Interviewer: The target is a bacterial BRCT domain-containing protein: MPTHCPECNTRLIKTKKTEAIWRCPNGSCPSRRWRQILHYVSKSALDIESLGEKNVVALINAGLIRDSADIYKIKQEDLLKLERFADISARKLVKAVADKQAPPLHRFIYGLGIRHVGEQTAVDLADKFKNLASLGRATYSELIEVDGIGEVVAEAIVAWFASPANQKLLAKFEAYGVRPKSVISRTGELAGKSFVVTGHLESMGREQAAERVRELGGTFQSSVGKDTDYLVVGGNVGESKLKKARTLGTKQISEADLLKLLNR

The starting nanobody, numbered sequentially along its chain, is: EVQLVESGGGLVQPGGSLRLSCAASGFTFEFSTMSWVRQAPGKGLEWVATIYFDESRKDYVDSVKGRFTISRDNAKKSLYLQMNSLRAEDTAVYYCAKTFWGSREVDSRGQGTLVTVSS

Predicted complex (target, then binder):
Amino acid sequence: MPTHCPECNTRLIKTKKTEAIWRCPNGSCPSRRWRQILHYVSKSALDIESLGEKNVVALINAGLIRDSADIYKIKQEDLLKLERFADISARKLVKAVADKQAPPLHRFIYGLGIRHVGEQTAVDLADKFKNLASLGRATYSELIEVDGIGEVVAEAIVAWFASPANQKLLAKFEAYGVRPKSVISRTGELAGKSFVVTGHLESMGREQAAERVRELGGTFQSSVGKDTDYLVVGGNVGESKLKKARTLGTKQISEADLLKLLNR
Amino acid sequence: EVQLVESGGGLVQPGGSLRLSCAASGFTFEFSTMSWVRQAPGKGLEWVATIYFDESRKDYVDSVKGRFTISRDNAKKSLYLQMNSLRAEDTAVYYCAKTFWGSREVDSRGQGTLVTVSS
């Protein structure tokens, strides 16, 4: 592990005593990019299995990558010059990266590391704007209209796309062949229907249920609102969502009912 | 404000050559994907070529491959189209266009420069 930041020479620190990762504390340091690369490849973002922390650090130290877009330029022959890689592991890395050149839009947006844009916000942005080009053109007024996006988040998104460093990053992704999948409204039995789950589902995880609903044209929400069509009631339910559903007249369905809707 | 000014059009005989230029201002040209599009008389817009920020990747419509070369000079904020072996069907108004993220939709374009290929 390096003891000092390779770009600004500031002494590295751990941000939590239980973390294995040493970080540069310099807020103006360009080397914060290795943190952005780790986020981009992480399981919740692009999920590039072969690019764990040790491999990312090795690639940075070898000068093979300087940002998240550079991972798509890595050649097998470049990797074989490094002691960490043999034929099999180098091919696995190149293939793992290539398999992620057309990611789901929401995962790509989340992977960009825009401040205040978490996983759910990235999903909401993808659903609203349908593709990266439309999101990149979005005005503050258009962003604030998205449910769950307030002034701080909208300002962060506008600033992110206006930054020359981020414009360069996006230009590199485009040139290197990264094509996030546009969101296509699917025609299906759940088209235009929105769902909220309360409690625990026995048959699948919450994220798996959300994915199945989206595949049939529906949407998944985190809280009950006036536009919620169904509240799915699982086990060990809390009272908060049930009371809101009764107040708004939201239809309550069982997990079994949900499974019948998803079995198509 | 985004400004794109095309030049270099004119009348040329079949088999001839022209070089189009586009001067850009009002945006970060060096990090923008740039394209040439054209409109033949009475027709819609046709995409011709795209160049990415670093010139390492260029894409062309099939009808111009091997004849046209797109290039850029980021220091001069200029886009170019070298057109060789011109044919009558290349007659059109040519537009310099700023495009974004693989979209063929034109974000901004100039007023165009006319290329006429005729005997």

Designer: All structures and binding effects discussed here are computed, not measured.

Interviewer: What does T33H/R57F/W101I do to the nanobody?

Designer: Thr33 hydrogen-bonds to target Glu174, Arg57 lies near target Arg179, and Trp101 nestles among target Phe108, Leu132, Leu170, Phe173, Glu174 and Pro180. Predicted affinity decreases sharply. No reliable binding position emerges, and the three effects cannot be separated.

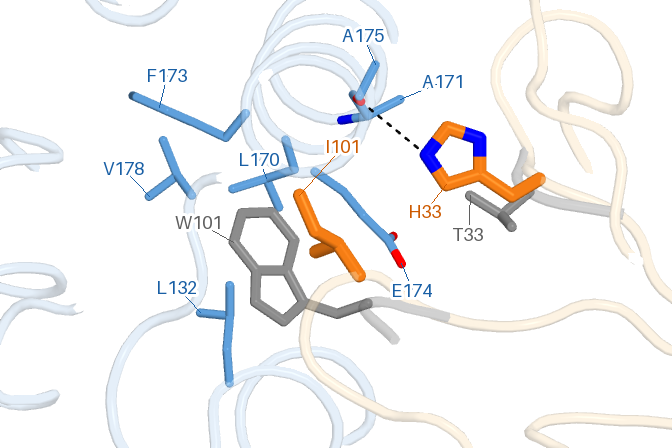
W101I and T33H near target Leu132, Phe173 and Glu174, with old side chains gray, new ones orange and target residues blue. Only one of the repeated predictions is pictured each time, with dashes for its possible hydrogen bonds; the text counts only contacts that most of the models share.

Interviewer: And F31R, in CDR1?

Designer: Phe31 rests against target Pro164, Gln167 and Lys168. Predicted binding is much weaker, with no settled placement. Arginine probably sacrifices ring packing while bringing positive charge near that lysine.

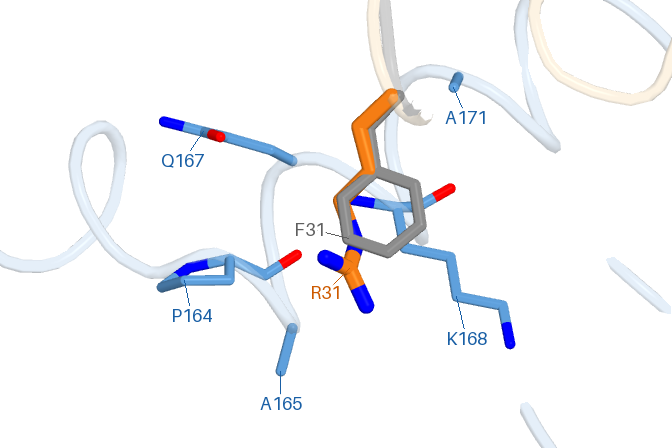
F31R overlaid on the parent's pose, beside target Pro164, Gln167 and Lys168.

Interviewer: What about W101I alone?

Designer: Besides filling its hydrophobic patch, this CDR3 tryptophan bonds through its backbone to target Glu174. The edit is computed to be strongly unfavorable. The docking becomes uncertain, plausibly because isoleucine is too small to span the patch.

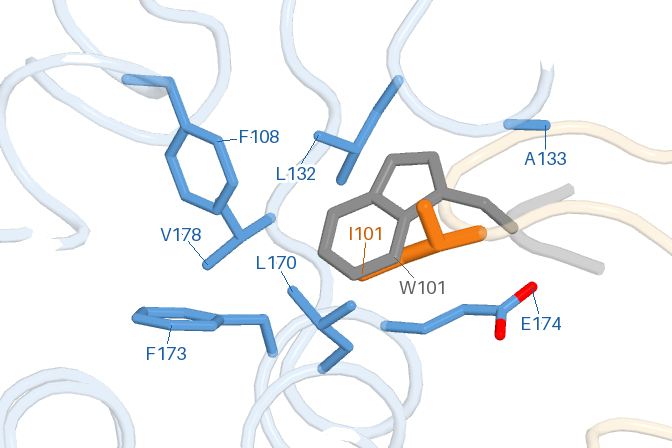
W101I among target Phe108, Leu132, Leu170 and Phe173.

Interviewer: How does F31I fare?

Designer: It replaces the ring lying along the target helix at Pro164, Gln167 and Lys168. Predicted affinity decreases, and the new contacts are unresolved. Hydrophobicity alone seems insufficient here.

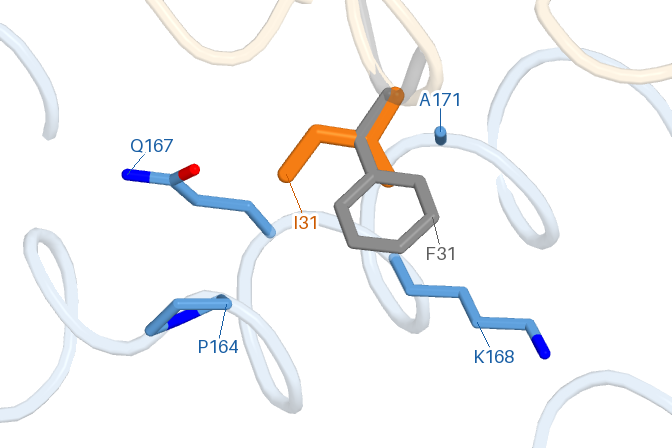
F31I overlaid on the parent's pose, near target Pro164 and Lys168.

Interviewer: And F31Y/E105D?

Designer: Phe31 covers that same helix, while Glu105 in CDR3 has no lasting contact. Predicted binding is stronger, so this variant becomes the parent. Tyr31 keeps the ring's partners, Asp105 grazes target Arg137, and Trp101 also reaches target Val178. Either edit could be responsible.

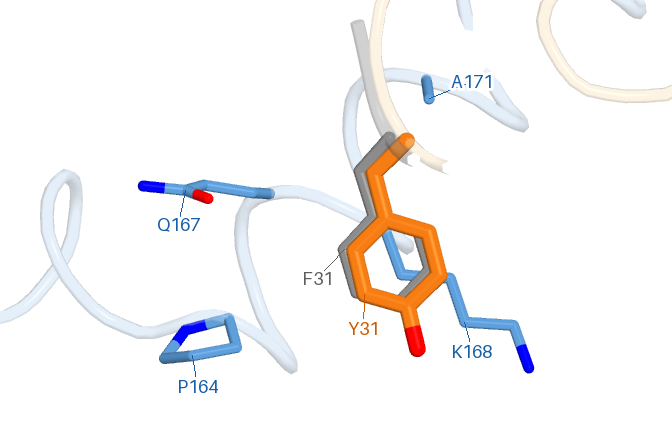
F31Y beside target Pro164, Gln167 and Lys168.

Interviewer: What happens with Y52M/F53M/R57V in CDR2?

Designer: Tyr52 lies against target Glu174 and Ala175 and hydrogen-bonds to target Arg179, which Arg57 also approaches. Phe53 covers target Ala171, Lys172 and Ala175. The modelled interaction gets far weaker, without a dependable pose. Flexible methionines may cover this helix less well than rings, though R57V could also contribute.

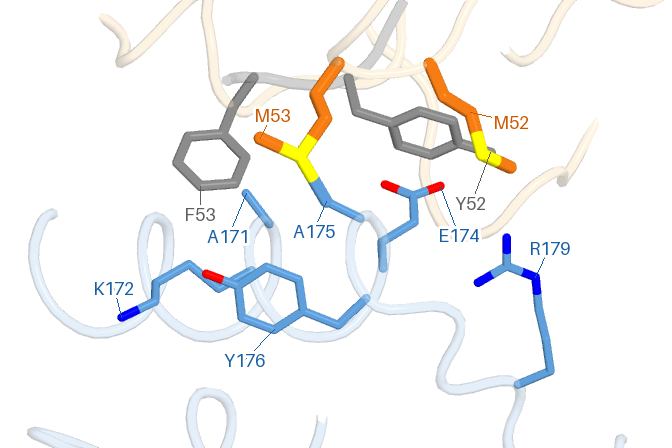
F53M and Y52M near target Ala171, Ala175 and Arg179.

Interviewer: And Y31M?

Designer: Tyr31 spans target Pro164, Gln167 and Lys168. Predicted affinity decreases greatly. Met31 retains only the lysine contact, suggesting that this surface needs a broad, flat ring.

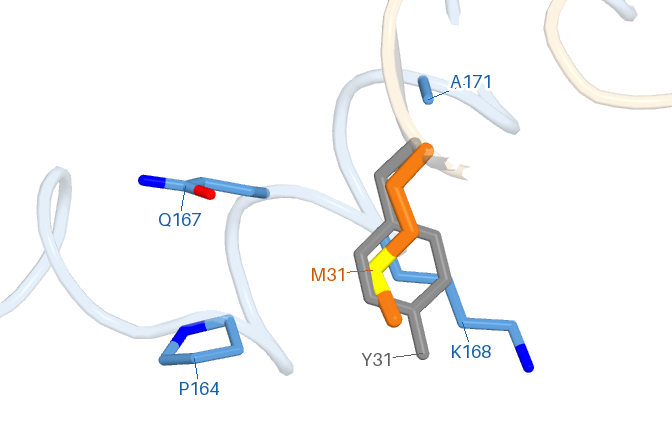
Y31M beside target Pro164, Gln167 and Lys168.

Interviewer: What comes of Y52E/F53Q/W101H?

Designer: The CDR2 rings flank target Ala175, and Trp101 occupies the patch around target Leu132. The combination is computed to be highly unfavorable, leaving the binder's placement unclear. More polar side chains probably give up nonpolar packing at both sites.

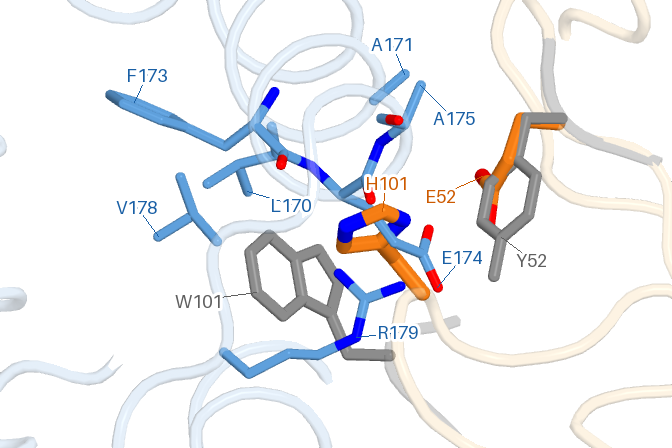
W101H and Y52E overlaid on the parent's pose, near target Phe173, Glu174 and Arg179.

Interviewer: How about T33V/F100I/G102A?

Designer: Thr33 bonds to target Glu174, which Gly102 brushes, and Phe100 leans on target Ala133 and Leu170. Predicted binding is far weaker, with no trustworthy geometry. Valine lacks the bonding hydroxyl and alanine may crowd the loop, but no edit is isolated.

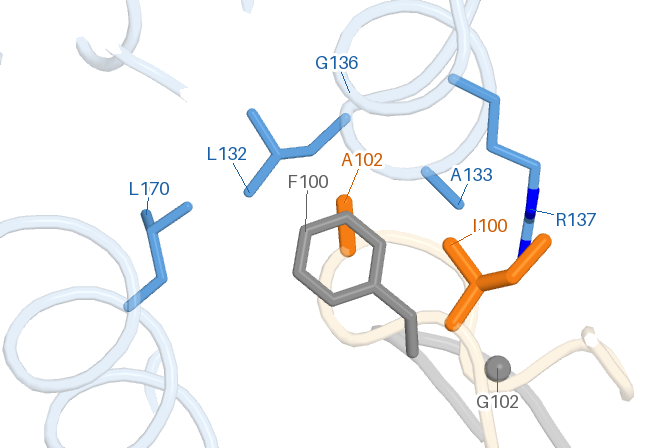
F100I and G102A overlaid on the parent's pose, near target Ala133 and Leu170.

Interviewer: What does R57Y do?

Designer: Arg57 sits close to another positive charge, target Arg179. The modelled interaction gets much weaker, and no clear pose remains. Removing a like charge might be expected to help, so the contacts don't explain this.

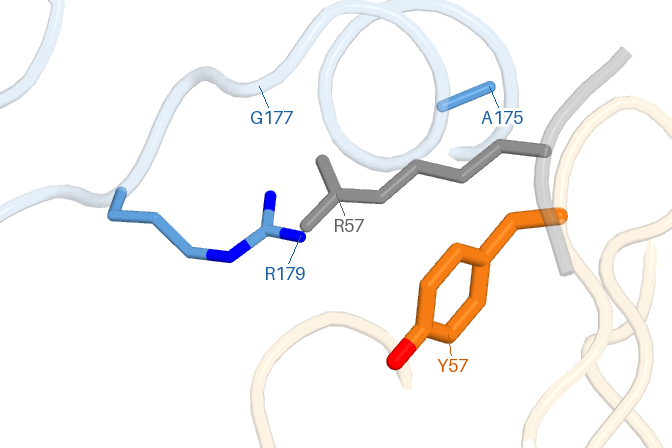
R57Y near target Ala175, Gly177 and Arg179.

Interviewer: And F100R?

Designer: Phe100 in CDR3 touches target Ala133 and Leu170. Predicted affinity increases, making this the parent. The binder shifts, and Arg100 hydrogen-bonds to target Asn131 and Ser134, despite nearby target Arg137 and Arg212. The Gly102 backbone gains bonds to target Glu174 and Arg179, while Trp101 loses its backbone bond to target Glu174 and its packing against target Phe173 and Val178. The new hydrogen bonds may outweigh those costs.

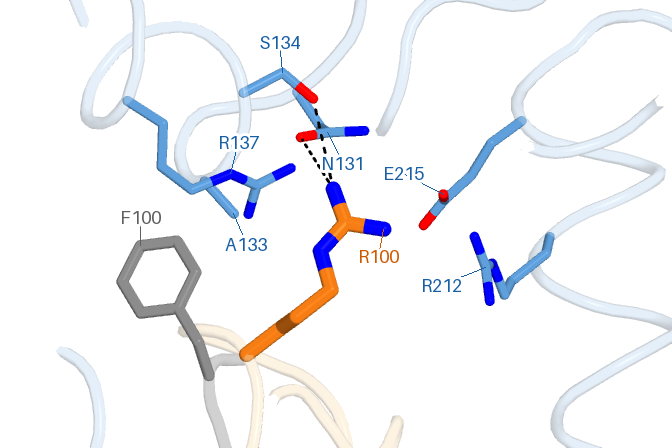
F100R with the earlier binder overlaid on the new pose, near target Asn131, Ser134, Arg137 and Arg212.

Interviewer: Where does T28S/R57Y/D105P lead?

Designer: In this parent, Thr28 skims target Gln167, Arg57 neighbors target Arg179, and Asp105 meets target Gln208. Predicted affinity decreases steeply, and the arrangement is uncertain. R57Y could be enough, given its earlier result, though proline may also distort CDR3.

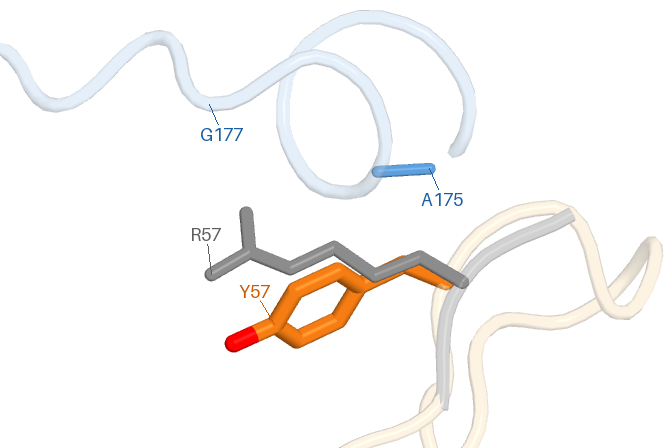
R57Y overlaid on the parent's pose, beside target Ala175 and Gly177.

Interviewer: And Y52W/R57V?

Designer: Tyr52 covers target Glu174 and Ala175 and bonds to target Arg179, close to the binder's Arg57. Predicted binding is much weaker, with no convincing fit. Tryptophan is bulkier and lacks the hydroxyl, but losing Arg57 may matter as much.

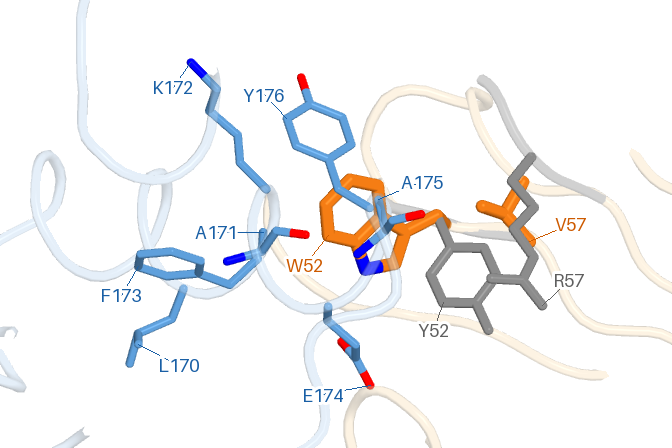
Y52W and R57V overlaid on the parent's pose, near target Glu174 and Ala175.

Interviewer: What about T33D?

Designer: Thr33 both touches and hydrogen-bonds to target Glu174. This edit is computed to be very unfavorable. Its contacts cannot be assigned, but aspartate likely replaces a hydrogen bond with repulsion between acids.

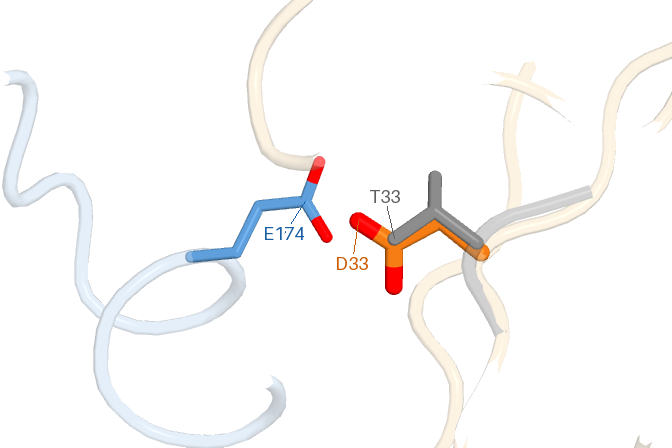
T33D overlaid on the parent's pose, beside target Glu174.

Interviewer: And W101Y?

Designer: Trp101 now contacts target Leu132, Leu170, Glu174 and Pro180, bonding to the Leu170 backbone. Predicted affinity is essentially unchanged, so the parent stays. Tyr101 trades target Leu170 for Phe173 and bonds to the target backbone at Glu174 and Val178. A smaller ring with a hydroxyl apparently serves about equally well.

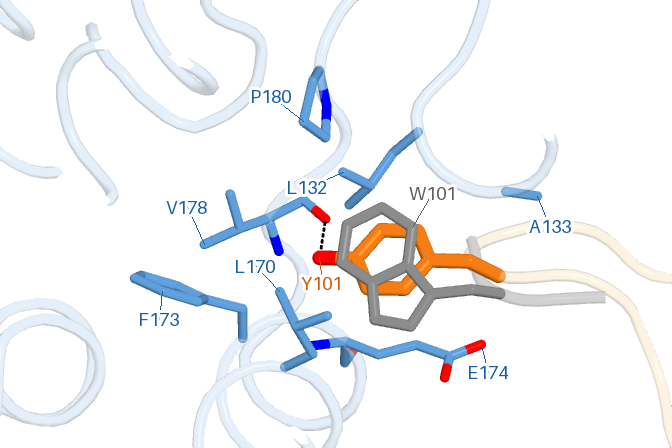
W101Y among target Leu132, Phe173, Glu174 and Val178.

Interviewer: How does Y31H/F53W/R100T compare?

Designer: Tyr31 and Phe53 lie along the target helix from Pro164 to Ala175, and Arg100 bonds to target Asn131 and Ser134. The modelled interaction gets far weaker, lacking a well-defined pose. Resized rings may fit poorly, and threonine may not reach arginine's partners.

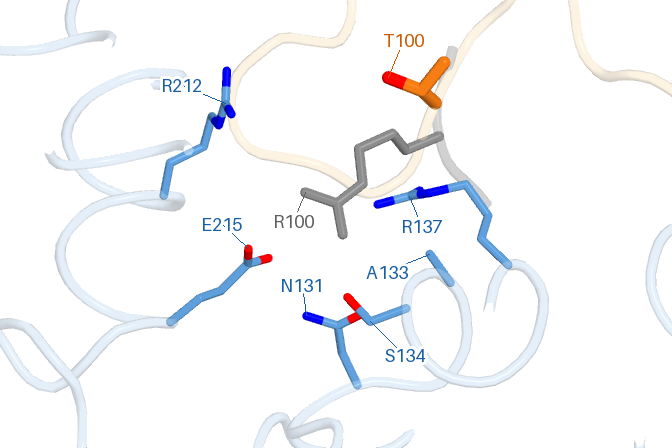
R100T overlaid on the parent's pose, near target Asn131 and Ser134.

Interviewer: And F53Y/E55G/W101Y?

Designer: Phe53 covers target Ala171, Lys172 and Ala175, Glu55 has no stable partner, and Trp101 fills the patch by target Leu132. Predicted binding is stronger, and all three edits are kept. Tyr53 preserves the packing, Gly55 remains unengaged, and Tyr101 again bonds to the target backbone at Glu174 and Val178. Binder Asp107 regains the salt bridge to target Arg137 present at the start. Since W101Y alone is neutral, the gain probably involves the other edits, singly or in combination.

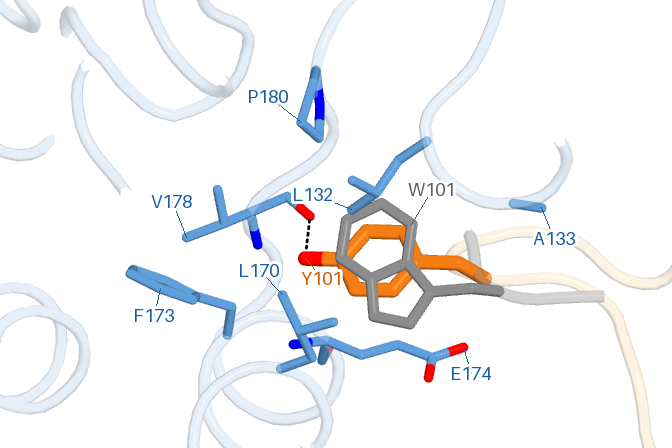
W101Y beside target Leu132, Phe173, Val178 and Pro180.

Interviewer: Which design ranks highest overall?

Designer: That variant, carrying F31Y/F53Y/E55G/F100R/W101Y/E105D, with predicted binding far stronger than the start's: EVQLVESGGGLVQPGGSLRLSCAASGFTFEYSTMSWVRQAPGKGLEWVATIYYDGSRKDYVDSVKGRFTISRDNAKKSLYLQMNSLRAEDTAVYYCAKTRYGSRDVDSRGQGTLVTVSS

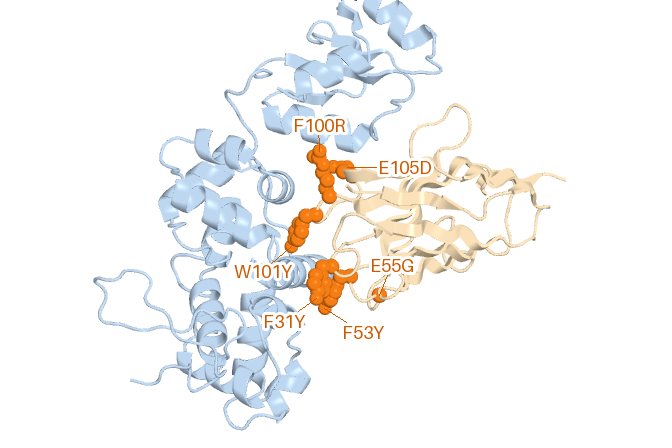
The whole final complex, with the target pale blue, the binder pale orange and side chains that differ from the start as orange spheres.

Interviewer: What does this target want from a binder?

Designer: The predictions favor aromatic rings at binder positions 31, 52 and 53, lying along the target helix from Pro164 to Ala175. Tyrosine suits all three. Position 101 takes tryptophan or tyrosine, which both cover the patch around target Leu132 and hydrogen-bond to the target backbone.

Around these rings, they favor Thr33 and the Gly102 backbone as partners for target Glu174, and Asp107 opposite target Arg137. Arginine is preferred at binder positions 57 and 100 despite nearby positive charges. In the final model, Arg57 bonds to the backbone of target Ala175, and Arg100 rests on target Ala133.

The predictions argue against nonaromatic side chains at 31, aspartate at 33, tyrosine at 57 and isoleucine at 101. Removing the rings at 52 and 53 also looks costly, although that evidence comes only from combined edits.